The target was outer membrane protein assembly factor BamE from Ignavibacteria, possibly a single domain of it.

Target sequence: MKVFFIAVLFLSVSLSAQNKITKQEYDSQYDSLLKAKETLLSQKEELKKEINLLEDKKEELEQKLQDCLPSFFIKKYGREIGNRIAAGRVWTGMTEEMLLDSYGKPDKVNRNKEKWGTFAQYYYGKIIFFFRDGKLIEWEEKK

Starting antibody Fv, numbered sequentially along each chain: VH: QVQLQQSGPELVRPGVSVKISCKGSGYFFRRHDIHWVKQSHAESLEWIGVINPGNADRNYNQKFKDKATMTVDISSSTAYLELARLTSEDSAIYYCARDFVSPGKLAYWGQGTLVTVSS VL: DIVMTQTPKFLLVSAGDKVTITCKASQSIDDELTWYQQKPGQSPKLLIYYANLRKAGVPDRFTGSGYGTDFTFTISTVQAEDLAVYFCQQGYSDTLTFGGGTKVEIK

This is the structural model for those sequences.
């Protein structure tokens, strides 16, 4: 019974202490929170302006890259293949290097070497590219 | 310059399926999602879903989950929307659209494909 | 689904007038609101994203504001080429939804 009596007394004292802030202290805390809110709103607006500029800049840079890639890949692979790679296309018979140039970095690559051929699987999320002897045979979406 | 070129108009009978194409060019097709949007009339746009050409992930509006099938052919940089068991309520213009930098901001649109389901 | 209620449905204005279009979301979407313009016979064109950010090349007369549930799109001095249907769209949820559209005509 002592424990319950002490707990009730303790809770009563705590509640009394919380209720005794001054009007001046309350008004000061309220003003401080208003200023913090204004600062955070200003910072939010600055970040949104940066997002706007970065989104525009990223679109600009992607366009410049798209404009330059055809000439780079035409030098590397010739006009027909170079243009396909610059556009991010895939086709049967393309090399592994061509896939990397066209489709980018895979999530995973499995390789095995057999007496009848060298095989590789390139994983891009649910998409799997199947290579035999360095040439793309097919691709599929796994379920 | 980003372009989304859609297949031409379709006039079909009820109960038939139709498959609309959307060919992307002027950008890295694998790096940007393709959205599909239905416009039943001038003041009605409905989002059908989105497909990621780079990994084949899809998200459908529940309303269209049994109606629409989104696919991509990465060999031709082409997205497809298949509409099954057509009724007069499926008569609309169907758009493909590409995201801006941020998801869900449809910055680039195809010219639209009119599907007419006649009785 | 988040319902987007767009008002008014129709505006007939003179060139030089101020146009104000309101979009209300059925729940908070923070600032995930996009505004589109669709001119007759054309596809939609993105004008404003994140409620108030203009896409590059969009004229200064187009502005957006709002946060949470209540959003406003304004054309400060409407011009003849602004004849279009305007749509809001939320991107907050996994399912994108559009407002019902506002047809703006110039007399």
């Amino acid at each position: 019974m002592k424990v319950f009596f002490i707990a009730v007394l303790f809770l009563s004292v705590s509640l009394s202490a919380q209720n005794k802030i001054t009007k001046q202290e309350y008004d000061s805390q309220y003003d401080s929170l208003l200023k913090a809110k204004e600062t955070l709103l200003s910072q939010k607006e600055e970040l949104k302006k940066e997002i706007n500029l970065l989104e525009d800049k990223k679109e600009e840079l992607e366009q410049k890259l798209q404009d330059c890639l055809p000439s780079f890949f035409i030098k590397k692979y010739g006009r027909e293949i170079g243009n396909r790679i610059a556009a991010g296309r895939v086709w049967t018979g393309m090399t592994e290097e061509m896939l990397l140039d066209s489709y980018g970095k895979p999530d995973k690559v499995n390789r095995n070497k057999e007496k009848w051929g060298t095989f590789a699987q390139y994983y891009y999320g649910k998409i799997i590219f199947f290579f035999r002897d360095g040439k793309l045979i097919e691709w599929e979406e796994k379920k | 310059q980003v372009q989304l070129q859609q297949s031409g108009p379709e006039l079909v009978r009820p109960g038939v399926s139709v498959k609309i194409s959307c060919k992307g060019s002027g950008y890295f097709f694998r790096r940007h999602d393709i959205h599909w949007v239905k416009q039943s009339h001038a003041e009605s746009l409905e989002w059908i879903g989105v497909i990621n050409p780079g990994n084949a992930d899809r998200n459908y509006n529940q309303k269209f989950k049994d109606k629409a099938t989104m696919t991509v052919d990465i060999s031709s940089s082409t997205a497809y929307l298949e509409l099954a068991r057509l009724t007069s309520e499926d008569s609309a213009i169907y758009y493909c659209a590409r995201d801006f930098v941020s998801p869900g901001k449809l910055a680039y649109w195809g010219q639209g494909t009119l599907v007419t389901v006649s009785s | 689904d988040i319902v987007m209620t767009q008002t008014p449905k129709f505006l007939l204005v003179s060139a030089g007038d101020k146009v104000t279009i309101t979009c209300k979301a059925s729940q908070s979407i923070d600032d995930e609101l996009t505004w589109y313009q669709q001119k007759p016979g054309q596809s939609p064109k993105l004008l404003i994203y994140y409620a108030n950010l203009r896409k590059a090349g969009v004229p200064d007369r187009f502005t957006g504001s709002g946060y949470g549930t209540d959003f406003t799109f304004t054309i400060s001095t409407v011009q003849a080429e602004d004849l279009a249907v305007y749509f809001c769209q939320q991107g907050y949820s996994d399912t994108l939804t559009f407002g019902g559209g506002t047809k703006v005509e110039i007399k």

All structures and binding effects described here were computed rather than measured, and may be mistaken.

## Round 1: heavy-chain Ala56

Leucine in place of heavy-chain Ala56, in CDR-H2, was superior by the score to the starting design, and the variant became the current lead. Both residues rested against Ile127 and Glu141, on the target's strands. With the partners unchanged, the likely benefit was that leucine covered more of the isoleucine and of the nonpolar stem of the glutamate.

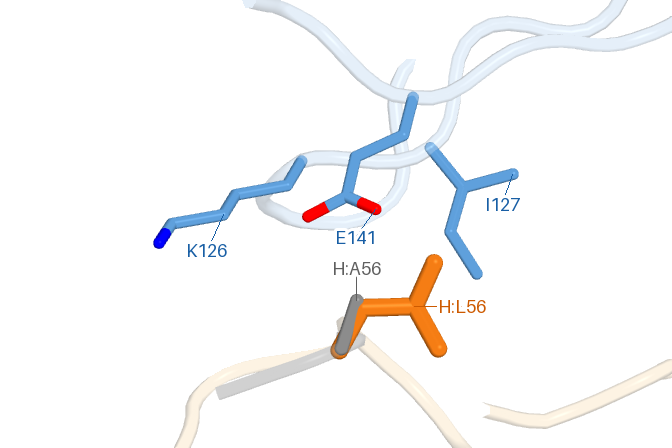
Leucine (orange) in place of heavy-chain Ala56 (gray), with target Lys126, Ile127 and Glu141 (blue). In every panel, a dashed line is a polar contact in that particular model; the text counts only contacts that most of the models share.

## Round 2: heavy-chain Asn55

With glutamate in place of heavy-chain Asn55, the design was inferior by the score, and the current lead stood. This CDR-H2 position kept its backbone hydrogen bond to target Lys126, and the glutamate added packing against target Tyr124 and Gly125. However, it also brought a negative charge close to target Asp107, and repulsion may have outweighed the extra contact.

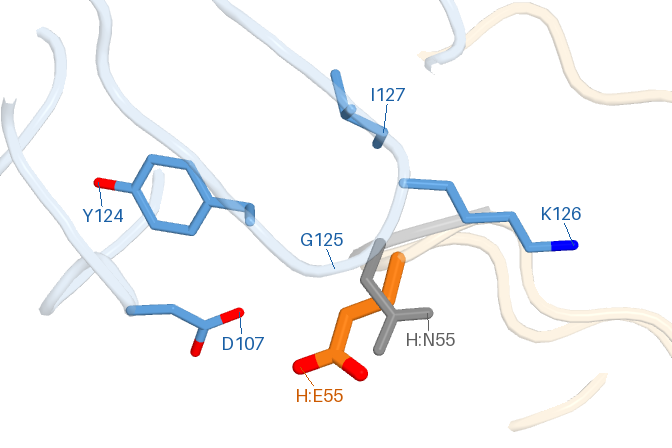
Glutamate in place of heavy-chain Asn55, with target Asp107, Tyr124, Gly125, Lys126 and Ile127.

## Round 3: heavy-chain Leu56

Phenylalanine in place of heavy-chain Leu56 scored about level with the current lead, so leucine stayed. The ring lay against the same target residues, Ile127 and Glu141. The site apparently had room for an aromatic group but offered no further reward for it.

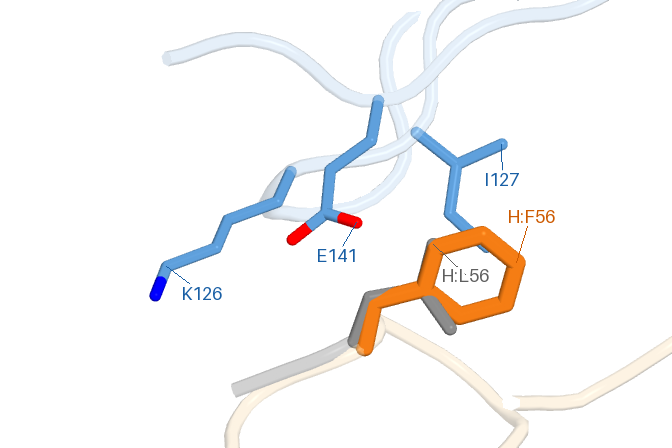
Phenylalanine in place of heavy-chain Leu56, with target Lys126, Ile127 and Glu141.

## Round 4: heavy-chain Gly54 and Val101

Tyrosines in place of heavy-chain Gly54 and Val101 left the score essentially unchanged, and neither was kept. In CDR-H2, where glycine had only grazed the target, Tyr54 packed against target Tyr103 and Tyr124 and made hydrogen bonds to Tyr103 and the Lys105 backbone. In CDR-H3, Tyr101 retained valine's contacts with target Glu55 and Lys58, reached Glu59, and formed hydrogen bonds to Glu55 and Glu62.

Meanwhile, heavy-chain Arg98 lost its salt bridge to target Glu59, and heavy-chain Arg30 its bond to the target Tyr103 backbone. Gains and losses may have cancelled, though the two mutations could not be judged separately.

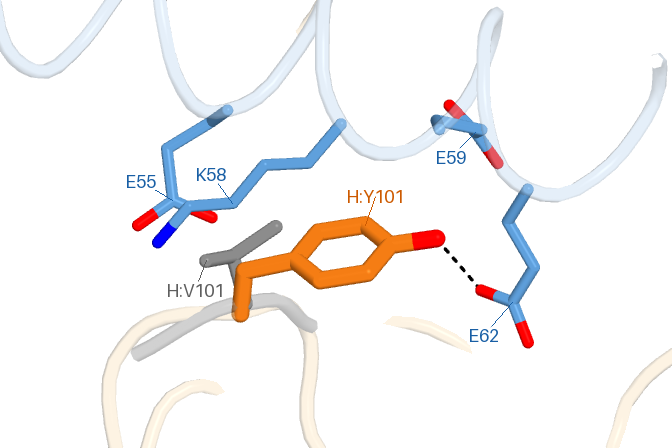
Tyrosine in place of heavy-chain Val101, with target Glu55, Lys58, Glu59 and Glu62.

## Round 5: light-chain Asn52

Tyrosine in place of light-chain Asn52, in CDR-L2, proved inferior by the score and was dropped. Asparagine had hydrogen-bonded to target Glu45 and Lys48, whereas tyrosine packed against both but bonded only to Glu45. Light-chain Tyr50 also lost its backbone bond to target Lys48, and light-chain Tyr67 its contact with target Lys44. A compact polar residue seemed to suit this charged stretch of helix better than a bulky ring.

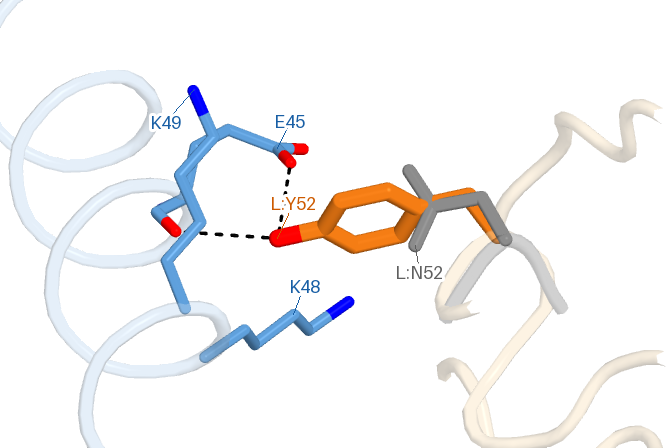
Tyrosine in place of light-chain Asn52, with target Glu45, Lys48 and Lys49.

## Round 6: heavy-chain Arg30 and Phe100

Asparagine in place of heavy-chain Arg30, together with arginine in place of heavy-chain Phe100, gave a design superior by the score, and both passed into the current lead. In CDR-H1, Arg30 had bonded to the backbone of target Ser102 and Tyr103. The shorter asparagine bonded to the backbone of target Gly88 and Ser102 and nestled against Gly88 and Tyr103. Heavy-chain Phe29 gained a backbone bond to target Ala87, and heavy-chain Ser77 a hydrogen bond to target Arg89.

In CDR-H3, Phe100 had lain against target Glu55 and Glu59, while arginine formed salt bridges with Asp56 and Glu59, a natural match for this acidic helical face. Either mutation, or both, could have produced the improvement.

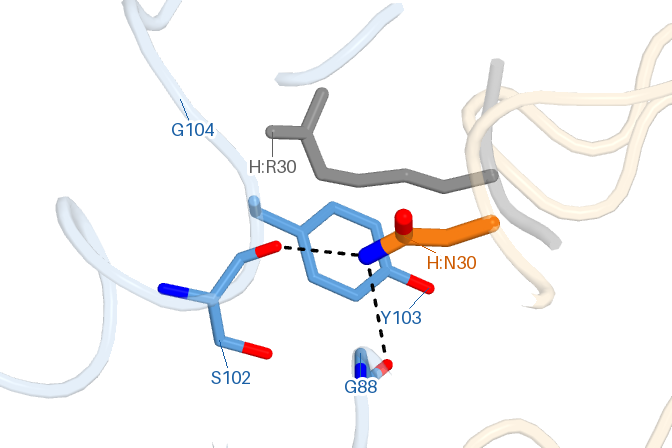
Asparagine in place of heavy-chain Arg30, with target Gly88, Ser102, Tyr103 and Gly104.

## Round 7: heavy-chain Leu56 and Ser102

The next variant carried valine in place of heavy-chain Leu56 and threonine in place of heavy-chain Ser102. It was inferior by the score, so the current lead was unchanged. Valine still touched target Ile127 and Glu141, and threonine, in CDR-H3, preserved serine's hydrogen bond to target Glu55 while adding some packing. Heavy-chain Ile74, however, lost contact with target Ile127. Thinner coverage of that isoleucine was a plausible cause, although threonine could not be excluded.

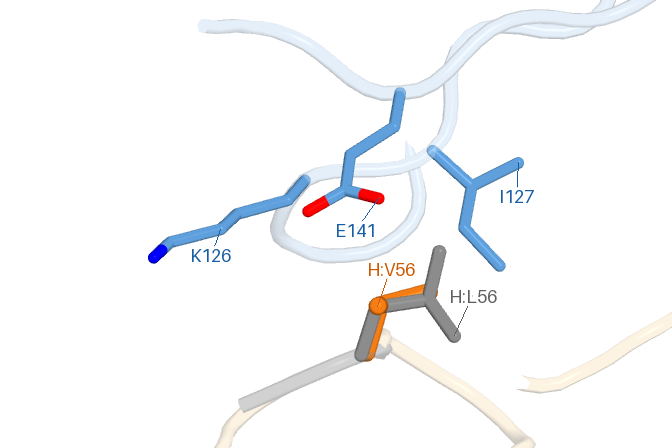
Valine in place of heavy-chain Leu56, with target Lys126, Ile127 and Glu141.

## Round 8: heavy-chain Ser102

The score hardly distinguished glutamate in place of heavy-chain Ser102 from the current lead, and serine was retained. The hydrogen bond to target Glu55 gave way to a close approach of two negative charges, which would ordinarily be unfavorable. New light-chain hydrogen bonds to target Lys48 and Asn52 may have compensated, or the serine's bond may have mattered little.

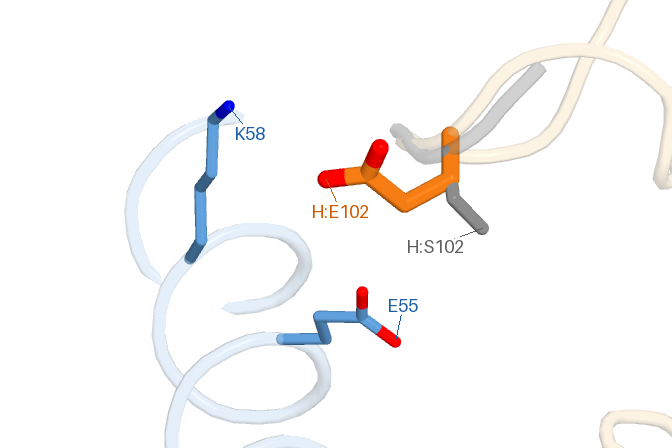
Glutamate in place of heavy-chain Ser102, with target Glu55 and Lys58.

## Round 9: heavy-chain Pro53

Leucine in place of heavy-chain Pro53 was inferior by the score and was not carried forward. The proline backbone had accepted a hydrogen bond from target Tyr103, which leucine scarcely reached. The bonds from heavy-chain Phe29 to target Ala87 and from heavy-chain Ser77 to target Arg89 also disappeared. Proline's rigid ring probably held CDR-H2 in a shape that presented its backbone to the target.

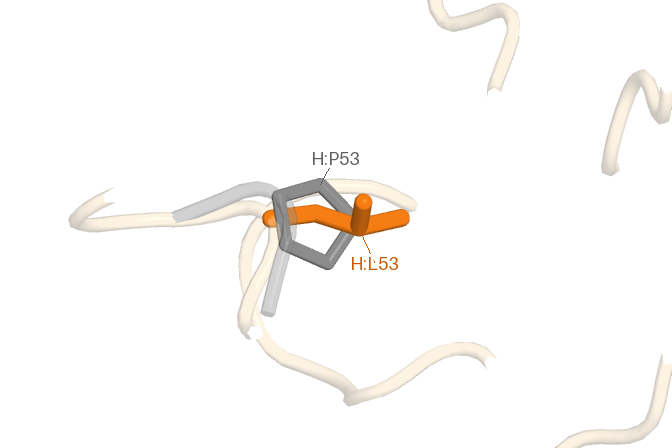
Leucine in place of heavy-chain Pro53, with no target residue near enough to be drawn.

## Round 10: heavy-chain Tyr27 and Arg100

Combining leucine in place of heavy-chain Tyr27 with tyrosine in place of heavy-chain Arg100 yielded a variant inferior by the score, and both were discarded. In CDR-H1, Tyr27 had made only marginal contact, whereas leucine settled against target Leu65, Gln66, Leu69 and Ala86. Tyr100 packed against target Glu59 but could not reproduce arginine's salt bridges to Asp56 and Glu59. Lost charge pairing was an appealing explanation, but the backbone bond between heavy-chain Phe29 and target Ala87 also vanished, so either mutation might have been responsible.

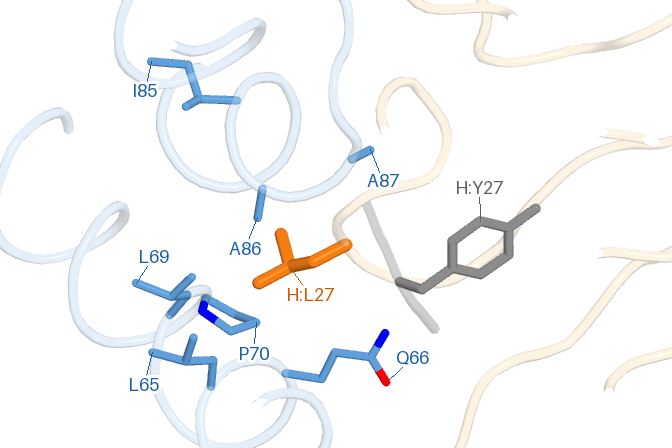
Leucine in place of heavy-chain Tyr27, with target Leu65, Gln66, Leu69, Pro70, Ile85, Ala86 and Ala87.

## Round 11: heavy-chain Asn30

Serine in place of heavy-chain Asn30 was inferior by the score, leaving asparagine in the current lead. Serine still touched target Tyr103 but made neither hydrogen bond to the backbone of target Gly88 and Ser102. The links from heavy-chain Phe29 and Ser77 to the target were lost as well. This single mutation suggested that asparagine's amide had the reach to anchor CDR-H1, which a short hydroxyl side chain lacked.

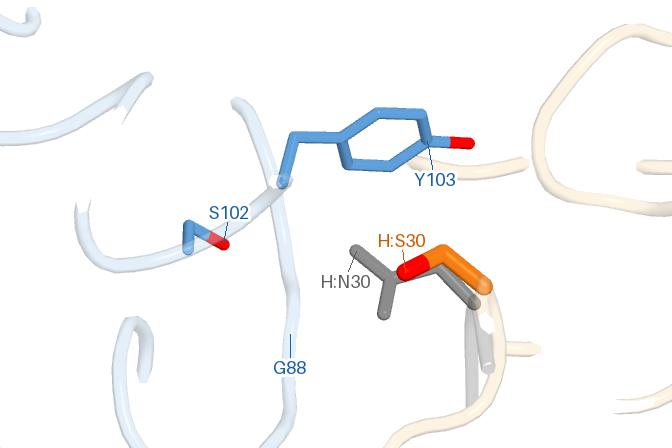
Serine in place of heavy-chain Asn30, with target Gly88, Ser102 and Tyr103.

## Round 12: heavy-chain Pro53 and Leu56

With threonine in place of heavy-chain Pro53 and serine in place of heavy-chain Leu56, the design was far inferior by the score, and neither mutation was adopted. Threonine, like leucine before it, lost the backbone bond to target Tyr103, and heavy-chain Phe29 again parted from target Ala87. Serine remained against target Ile127 and Glu141 but offered little nonpolar surface. A less well positioned loop and weaker hydrophobic packing may have compounded each other, in unknown proportions.

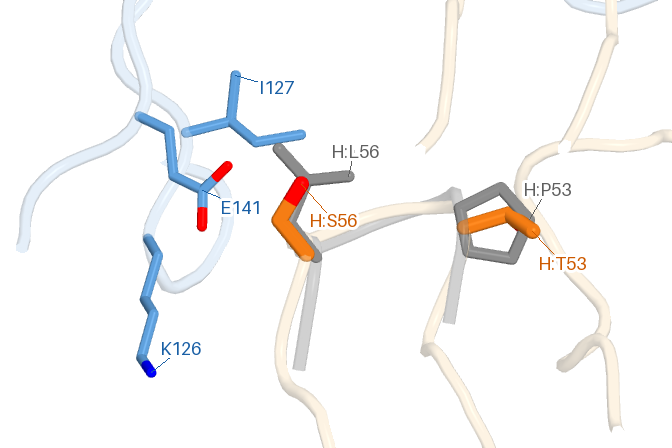
Threonine in place of heavy-chain Pro53 and serine in place of heavy-chain Leu56, with target Lys126, Ile127 and Glu141.

## Round 13: heavy-chain Phe28

Serine in place of heavy-chain Phe28 was superior by the score, and this variant took over as the current lead. Phenylalanine had packed against target Leu69. Serine gave up that contact, but its backbone formed a hydrogen bond to target Gln66. Heavy-chain Tyr27 now packed against Gln66 too, and heavy-chain Val101 reached target Glu62. Removing the ring may have let CDR-H1 sit more comfortably against the helix.

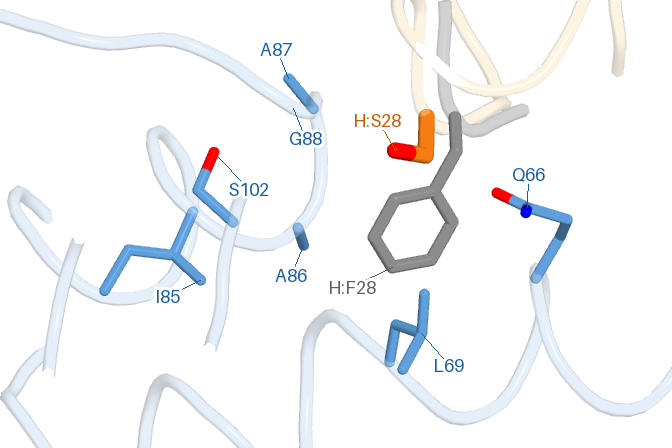
Serine in place of heavy-chain Phe28, with target Gln66, Leu69, Ile85, Ala86, Ala87, Gly88 and Ser102.

## Round 14: heavy-chain Asp57 and Leu106

Glutamate in place of heavy-chain Asp57 and arginine in place of heavy-chain Leu106 together scored on a par with the current lead, which was retained. In CDR-H2, the longer glutamate packed against target Lys126, which aspartate had only brushed, but formed no salt bridge. Neither residue at position 106, in CDR-H3, contacted the target consistently, in keeping with the negligible change.

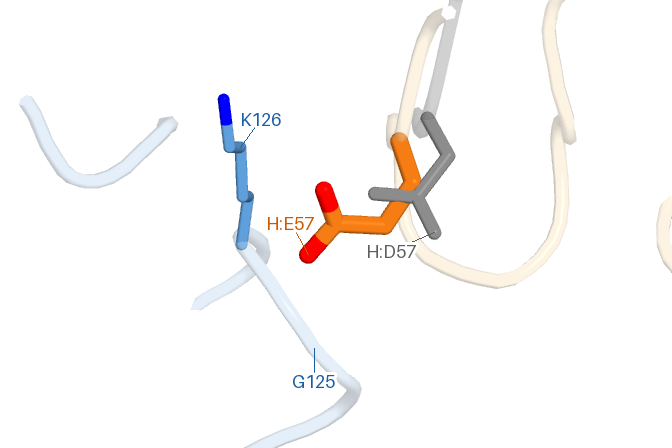
Glutamate in place of heavy-chain Asp57, with target Gly125 and Lys126.

## The final design and the target's preferences

The best design overall came from round 13 and carried heavy-chain Ser28, Asn30, Leu56 and Arg100, with the light chain unaltered. It was far superior to the start by the score, and its interface was predicted with confidence.

Final sequence: VH: QVQLQQSGPELVRPGVSVKISCKGSGYSFNRHDIHWVKQSHAESLEWIGVINPGNLDRNYNQKFKDKATMTVDISSSTAYLELARLTSEDSAIYYCARDRVSPGKLAYWGQGTLVTVSS VL: DIVMTQTPKFLLVSAGDKVTITCKASQSIDDELTWYQQKPGQSPKLLIYYANLRKAGVPDRFTGSGYGTDFTFTISTVQAEDLAVYFCQQGYSDTLTFGGGTKVEIK

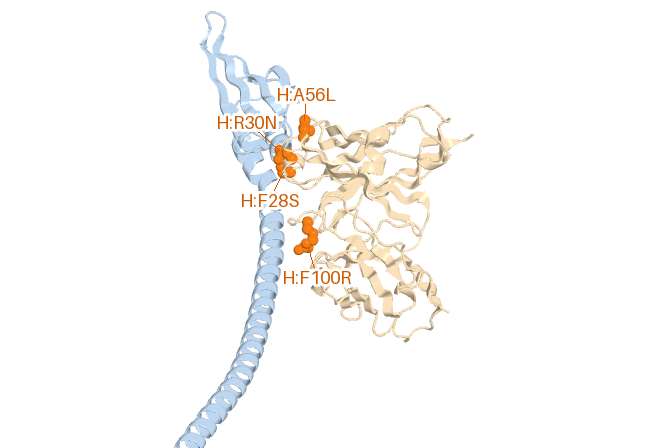
The final complex, with the target in pale blue, the binder in pale orange and the side chains that differ from the start as orange spheres.

The predictions favored a binder that combined hydrophobic packing, backbone hydrogen bonds and matched charges. On the target's strands, Ile127 was best served by a sizeable nonpolar residue at heavy-chain 56, either leucine or phenylalanine. Heavy-chain Ile74, an untested framework residue, packed against target Val90, Tyr103, Ile127, Phe129 and Trp139. Around target Gly88, Ser102 and Tyr103, the preferred residues were asparagine at heavy-chain 30 and proline at 53, while the small serine at 28 suited the region near target Gln66.

Along the target's helix, acidic Asp56 and Glu59 appeared to favor arginine at heavy-chain 100, although that mutation was never tested alone, and target Lys48 paired with light-chain Asp31. The predictions argued against an acid at heavy-chain 55, a bulky ring at light-chain 52, serine at heavy-chain 30, replacement of heavy-chain Pro53 and, less certainly, a small residue at heavy-chain 56. Extra contacts alone did not reliably improve predicted binding, particularly when existing hydrogen bonds or salt bridges were lost.